A nanobody against a charged helical face: single mutations at the loops of a DUF465 domain binder

The chemical problem posed by this site is one of mixed character. The target is a DUF465 domain-containing protein from Desulfovibrionales, and the face in question is almost entirely helical. Greasy side chains (L6, I9, W23, L27) lie among acids (D7, D14, E24, E30, E34) and bases (K11, K20, R31), with the small polar T10 and the bare G13 between them. A binder must cover the greasy patches without setting like charges against each other or leaving polar groups unsatisfied.

The target sequence is: MEQYELDLITKYGDQDPQIKELWEEHLSLERELERFANKPFLSPQEESQMKEIKKRKLAGKSKLQDLLEEYRKREA

The binder is a nanobody, a single antibody domain that reaches its target through three loops, CDR1 to CDR3. Its residues are numbered sequentially along the chain, not by an antibody scheme. The starting design is: QVQLQESGGGLVQAGGSLRLSCAASGTISYILLTGWYRQAPGKEREFVATITSGGSTNYADSVKGRFTISRDNAKNTVYLQMNSLKPEDTAVYYCAVSRNPFARTASEYDYWGQGTQVTVSS

The two are predicted to dock like this:
């Protein structure tokens, strides 16, 4: 995430529930991934879970970036 | 891995002032909210003040008009200026940071400092 995107989240997130929800989900998925990063070994099931979380995180980030781009355009 | 170092605590007479500092270091990709919390003996940790990366501030009612939170982006440091101190301000003061600028509870903060003691004598 670039700085201008973080600024848009901070500026518009209180008034746009989609921004707030997407950002909070992004952070929740980040916290889940941190739990895997702290383990010395992962089972095959845990590796699959980690990969699915990464996929969800990327999809949510893309949705958020699209939404933030609409706000950026309106500010121009 | 973020490290937070509080400083500026100590013993002060009622009516006096202190300035607390919270210096952040480490590898966090972004901090969008910094908060000060305090905990007196036998009490739960309580909210004092927050500042967003954009500079928006919020204060607990008990400290409004007496405490000022501010930030120095060049130093990655957040300050709490505490004026007109009262004995009831005596506590360990903690700084904390979050990647969530909408955090409303202490459990939503990602990293915490070790705390600095503030003691206000009557």
């Amino acid at each position: 995430m670039e700085q201008y995107e973080l600024d848009l989240i901070t500026k518009y997130g209180d008034q746009d529930p989609q921004i707030k929800e997407l950002w909070e989900e992004h952070l929740s998925l980040e916290r889940e991934l941190e739990r895997f990063a702290n383990k010395p070994f992962l089972s095959p099931q845990e590796e699959s879970q980690m990969k699915e979380i990464k996929k969800r995180k990327l999809a949510g980030k893309s949705k958020l970036q699209d939404l933030l781009e609409e706000y950026r355009k309106r500010e121009a | 891995q973020v490290q937070l170092q509080e400083s500026g605590g100590g013993l002060v007479q009622a009516g006096g002032s202190l300035r607390l500092s919270c210096a952040a270091s480490g590898t966090i990709s972004y901090i969008l909210l910094t908060g000060w919390y305090r905990q007196a003996p036998g009490k739960e940790r309580e909210f004092v003040a927050t500042i967003t990366s954009g500079g928006s501030t919020n204060y607990a009612d008990s400290v409004k008009g007496r405490f000022t939170i501010s930030r120095d982006n060049a130093k990655n440091t957040v300050y709490l200026q505490m004026n007109s101190l009262k004995p009831e301000d005596t506590a360990v003061y903690y700084c904390a940071v979050s990647r969530n600028p909408f955090a409303r509870t202490a459990s939503e903060y990602d990293y915490w400092g070790q705390g600095t003691q503030v003691t206000v004598s009557s």

Structures and binding effects alike are computed, and however plausible they look, none has been measured. In the starting model, Y30 and L32 of CDR1 cover L6 of the target, CDR2 lies near T10, and CDR3, from R99 to D110, supplies most of the remaining contacts. Each trial below changes the reference, meaning the best design so far, and a mutation is kept only if the prediction improves.

In trial 1, what is predicted to happen to binding with F102->L is that it goes down, by a large margin. F102, in CDR3, packs against I9, G13, D14 and K20 of the target. With leucine the model gives no trustworthy placement, so no new contacts can be read. Leucine is smaller and lacks the aromatic ring, which probably leaves this surface less well covered. The starting design remains the reference.

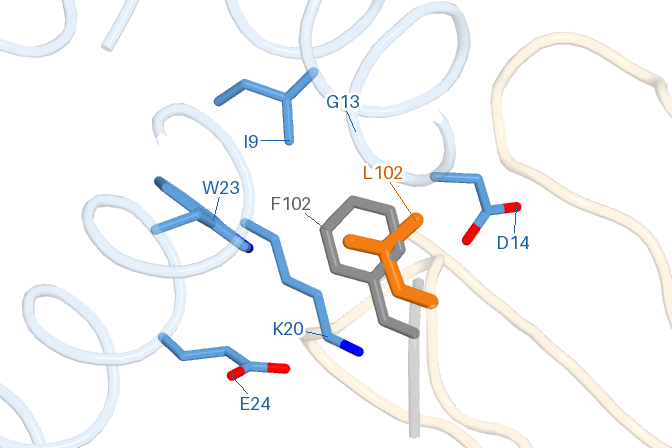
Close-up of F102->L, with the old side chain in gray, the new one in orange and target residues I9, G13, D14, K20, W23 and E24 in blue. Dashes in these pictures mark polar contacts in a single prediction; a bond that most other predictions lack is treated as absent in the text.

For the T52->N variant of trial 2, the predicted binding affinity improves. T52, in CDR2, comes near the target's T10 with hardly any contact. N52 packs against T10, and the neighboring S53 now hydrogen-bonds to it, while R99 gives up its salt bridge with E30. The likely gain is a larger polar side chain meeting a polar residue. N52 is carried forward.

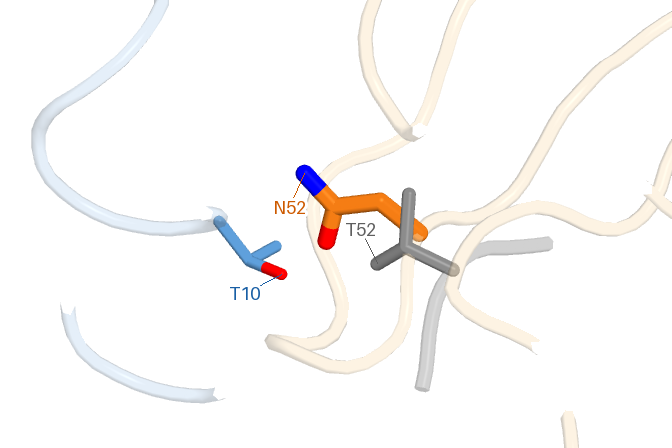
Close-up of T52->N, with target residue T10.

Carrying P101->Q, the binder of trial 3 forms a predicted interaction with the target that is far weaker than that of the reference. P101, in CDR3, packs against T10. Q101 adds hydrogen bonds to T10 and W23 and packs against both, yet N52 no longer packs against T10, and R99 loses its backbone hydrogen bond to W23 and its packing on L27. Perhaps the new contacts do not repay the loss at N52. The mutation is dropped.

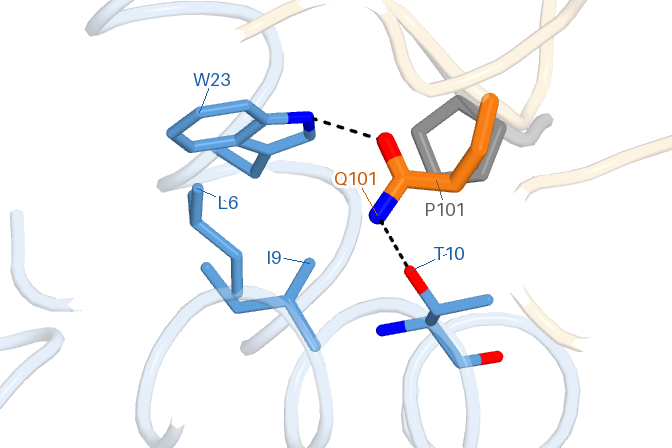
Close-up of P101->Q, with target residues L6, I9, T10 and W23.

In trial 4, S53->N is predicted to make binding stronger. S53, in CDR2, hydrogen-bonds to the target's T10. N53 keeps that bond, adds one to D7 and packs against T10, at the cost of F102's packing on W23. The longer amide side chain can plausibly serve two polar partners where serine serves one. The new reference carries both N52 and N53.

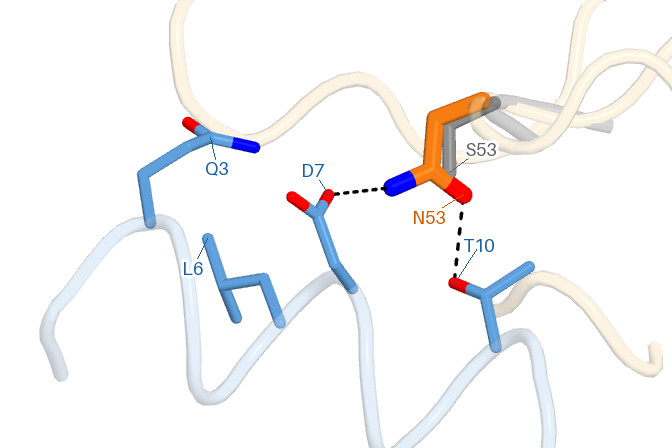
Close-up of S53->N, with target residues Q3, L6, D7 and T10.

So, the N100->K variant of trial 5 versus the reference: the variant is predicted to bind far more weakly. N100, in CDR3, hydrogen-bonds to E24 of the target and packs against E24 and L27. Lysine could in principle attract that acid, but the predicted complex is too uncertain to show where it goes. The contacts therefore leave the drop unexplained, and N100 stays.

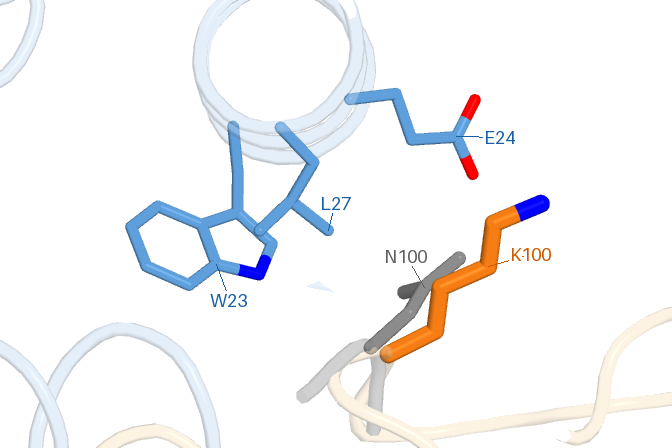
Close-up of N100->K, with target residues W23, E24 and L27.

What is predicted to happen to binding with R99->H, trial 6, is that it stays put. R99, in CDR3, uses its backbone to hydrogen-bond to W23, packs against L27 and forms a salt bridge with E34, though it also sits close to the like-charged R31. H99 keeps the backbone bond and the packing but not the salt bridge. Losing an attraction and a repulsion together may roughly cancel out. The reference does not change.

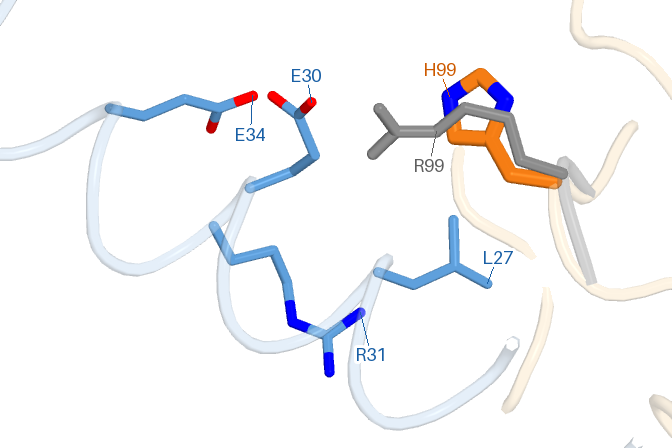
Close-up of R99->H, with target residues L27, E30, R31 and E34.

For the N53->D variant of trial 7, the predicted binding affinity declines sharply. N53 hydrogen-bonds to D7 and T10 of the target. D53 still packs against T10 but loses both of those bonds, gains one to Q3 and brings a negative charge close to D7. Repulsion between the two acids is the probable cause. N53 is retained.

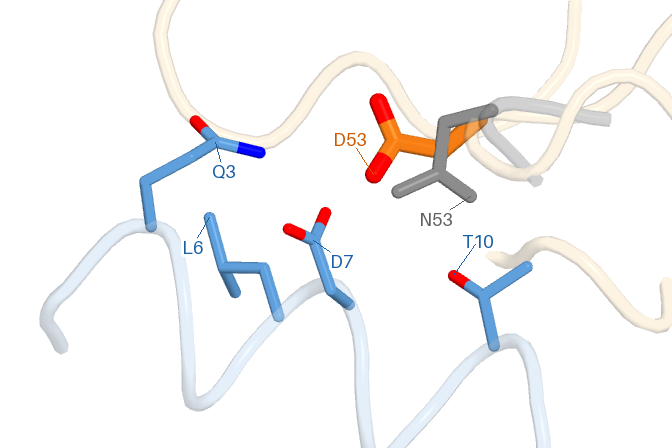
Close-up of N53->D, with target residues Q3, L6, D7 and T10.

Carrying F102->M, the binder of trial 8 forms a predicted interaction with the target that matches that of the reference. M102 keeps the packing on G13, D14 and K20, and exchanges I9 for W23. P101 picks up I9, while N53 loses its hydrogen bond to T10. Methionine is long and greasy, which may let it cover much of the surface that phenylalanine covers. As a tie, it is not adopted.

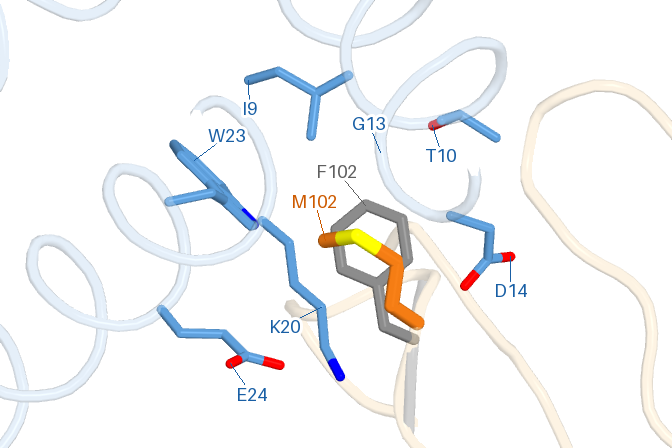
Close-up of F102->M, with target residues I9, T10, G13, D14, K20, W23 and E24.

In trial 9, L32->I is predicted to make binding much weaker. L32, in CDR1, packs against L6 and W23 of the target. Isoleucine has the same size and greasiness and differs only in where it branches, so a sensitivity to shape is possible. With no reliable pose for the variant, the contacts cannot confirm it. L32 remains in the reference.

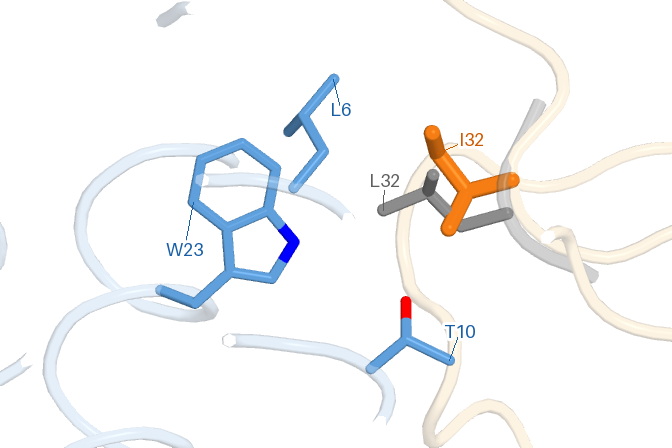
Close-up of L32->I, with target residues L6, T10 and W23.

So, the N52->A variant of trial 10 versus the reference: the variant is predicted to bind far more weakly. N52 packs against T10, whereas A52 has no lasting contact with the target. The damage spreads, since N53 loses both its hydrogen bond to T10 and its packing there, and N100 no longer packs against E24. Alanine is probably too small to hold this part of CDR2 against T10. N52 is kept.

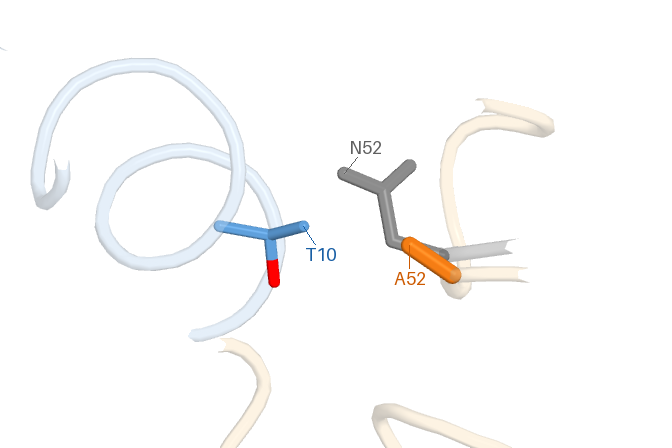
Close-up of N52->A, with target residue T10.

What is predicted to happen to binding with Y30->G, trial 11, is that it stays put. Y30, in CDR1, hydrogen-bonds to the backbone of the target's M1 and packs against M1, L6 and W23. G30 has no side chain and only grazes L6. The contacts alone would suggest a loss, so they do not explain the tie; tyrosine's contacts here seem to count for little. The reference stands.

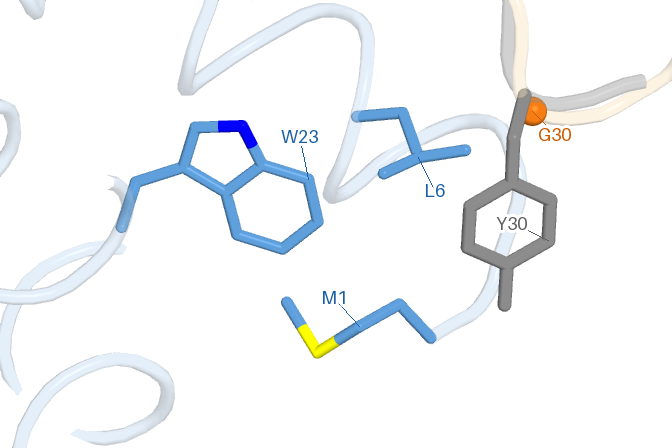
Close-up of Y30->G, with target residues M1, L6 and W23.

For the N100->R variant of trial 12, the predicted binding affinity declines by a large margin. The asparagine's hydrogen bond to E24 and its packing on E24 and L27 are again at stake, and again the model cannot place the complex with confidence. Arginine, like lysine, is longer than asparagine and positively charged. Either property could be at fault, and the trials do not separate them. N100 stays.

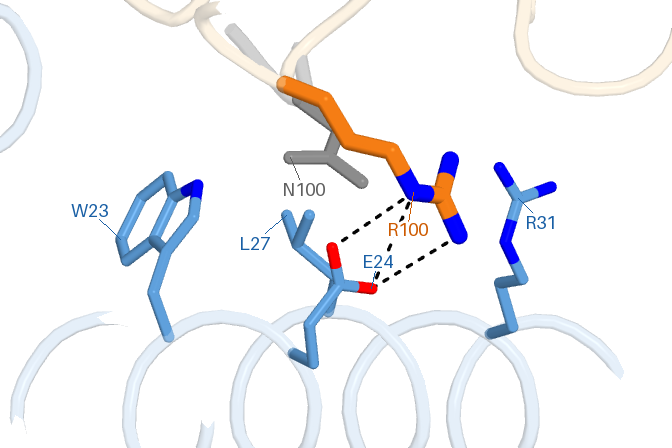
Close-up of N100->R, with target residues W23, E24, L27 and R31.

Carrying G54->V, the binder of trial 13 forms a predicted interaction with the target that is stronger than that of the reference. G54, in CDR2, scarcely meets T10. V54 packs against D7, T10 and K11, N53 gains a hydrogen bond to the backbone of L6, and F102 reaches T10, while Y30 loses its bond to the backbone of M1. A side chain where there was none probably fills unused space. V54 joins N52 and N53 in the reference.

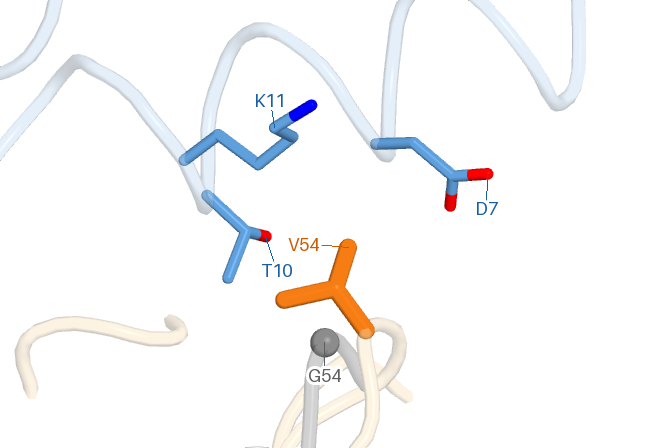
Close-up of G54->V, with target residues D7, T10 and K11.

In trial 14, R99->F is predicted to make binding no different. As with histidine, the backbone hydrogen bond to W23 and the packing on L27 survive, while the salt bridge with E34 and the closeness to R31 disappear. Y30 regains its bond to the backbone of M1, and E108 moves away from the like-charged E24. The charge at position 99 again appears dispensable. R99 remains.

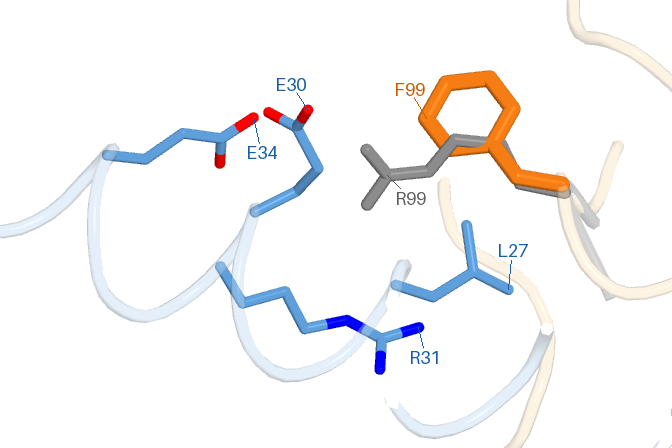
Close-up of R99->F, with target residues L27, E30, R31 and E34.

So, the F102->T variant of trial 15 versus the reference: the variant is predicted to bind more weakly. T102 packs against G13 and D14 and hydrogen-bonds to K20, but loses I9 and T10. P101 gains I9, N53 loses its bond to the backbone of L6, and N100 its packing on L27. Threonine, like leucine, is probably too small to cover what phenylalanine covers. F102 is kept.

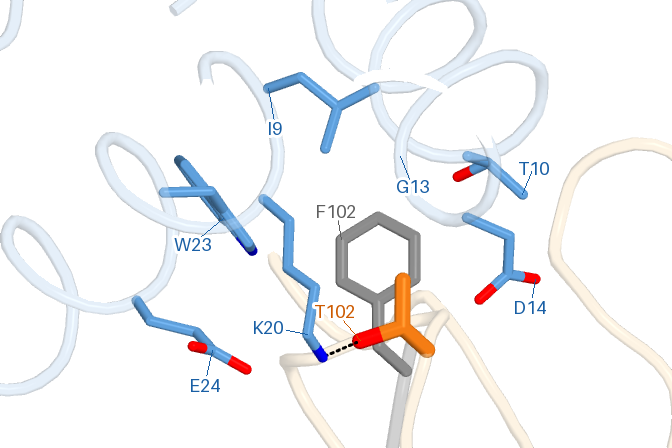
Close-up of F102->T, with target residues I9, T10, G13, D14, K20, W23 and E24.

What is predicted to happen to binding with G55->D, trial 16, is that it stays put. Neither G55, in CDR2, nor D55 makes a lasting contact with the target, which fits the absence of any effect. The reference is unchanged.

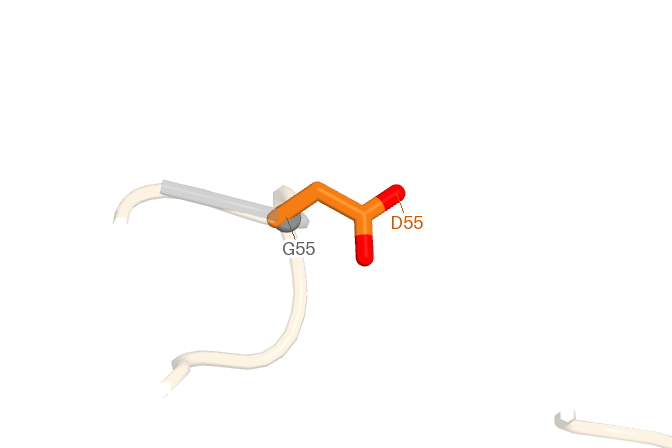
Close-up of G55->D, with no target residue close enough to be drawn.

For the P101->M variant of trial 17, the predicted binding affinity holds steady. M101 packs against I9 and W23 as well as T10, N100 hydrogen-bonds to W23, and F102 packs on W23. Against this, Y30 loses L6, R99 loses its backbone bond to W23 and its packing on L27, and R104 comes close to the like-charged K20. Gains and losses seem to balance, and P101 stays.

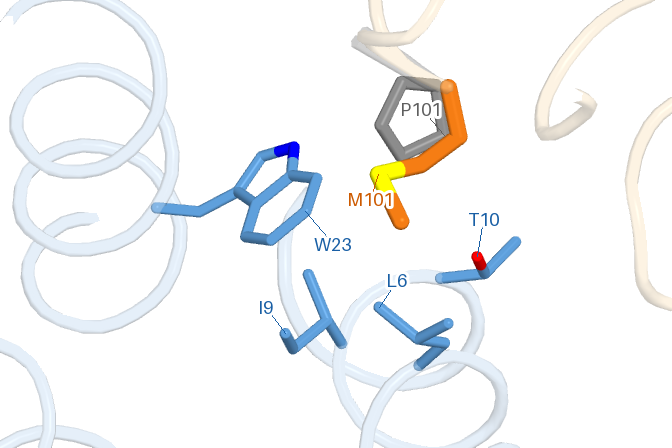
Close-up of P101->M, with target residues L6, I9, T10 and W23.

The best design overall is therefore the one reached in trial 13, which combines T52->N + S53->N + G54->V and is predicted to bind far better than the starting design. Its sequence is: QVQLQESGGGLVQAGGSLRLSCAASGTISYILLTGWYRQAPGKEREFVATINNVGSTNYADSVKGRFTISRDNAKNTVYLQMNSLKPEDTAVYYCAVSRNPFARTASEYDYWGQGTQVTVSS

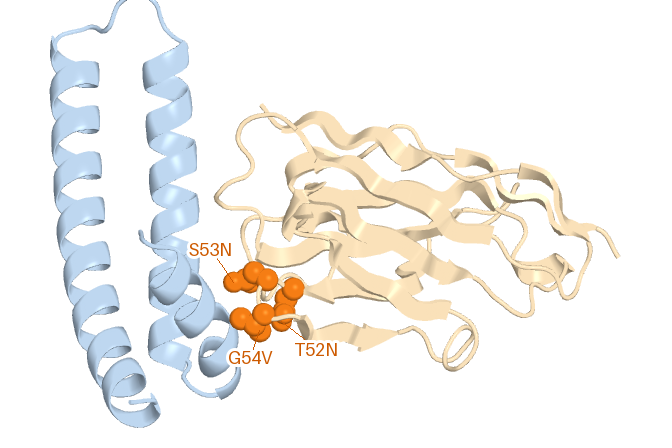
The whole final complex, with the target in pale blue, the binder in pale orange and the side chains that differ from the start as orange spheres.

What the predictions favor for this target is a CDR2 that engages T10 and its surroundings. Position 52 wants a polar side chain with enough size to reach T10, as asparagine has and alanine has not. Position 53 wants a neutral one that can hydrogen-bond to D7 and T10; an acid there faces D7 and is best avoided. Position 54 gains from a small greasy side chain in place of glycine.

In CDR3, position 102 wants a large greasy side chain over G13, D14 and K20: phenylalanine and methionine serve about equally, leucine and threonine do not. Position 100 favors asparagine beside E24 and L27, and both long basic replacements are predicted to be costly. Position 101 tolerates proline or methionine but not glutamine. In CDR1, leucine at position 32 should be left alone, although only isoleucine was tried against it. Positions 30, 55 and 99 look permissive to the few changes tested, so they are places to adjust other properties rather than to seek affinity. Above all, a new contact is not a gain in itself: glutamine at 101 adds hydrogen bonds and is still predicted to lose, so each mutation is best judged by what its neighbors keep.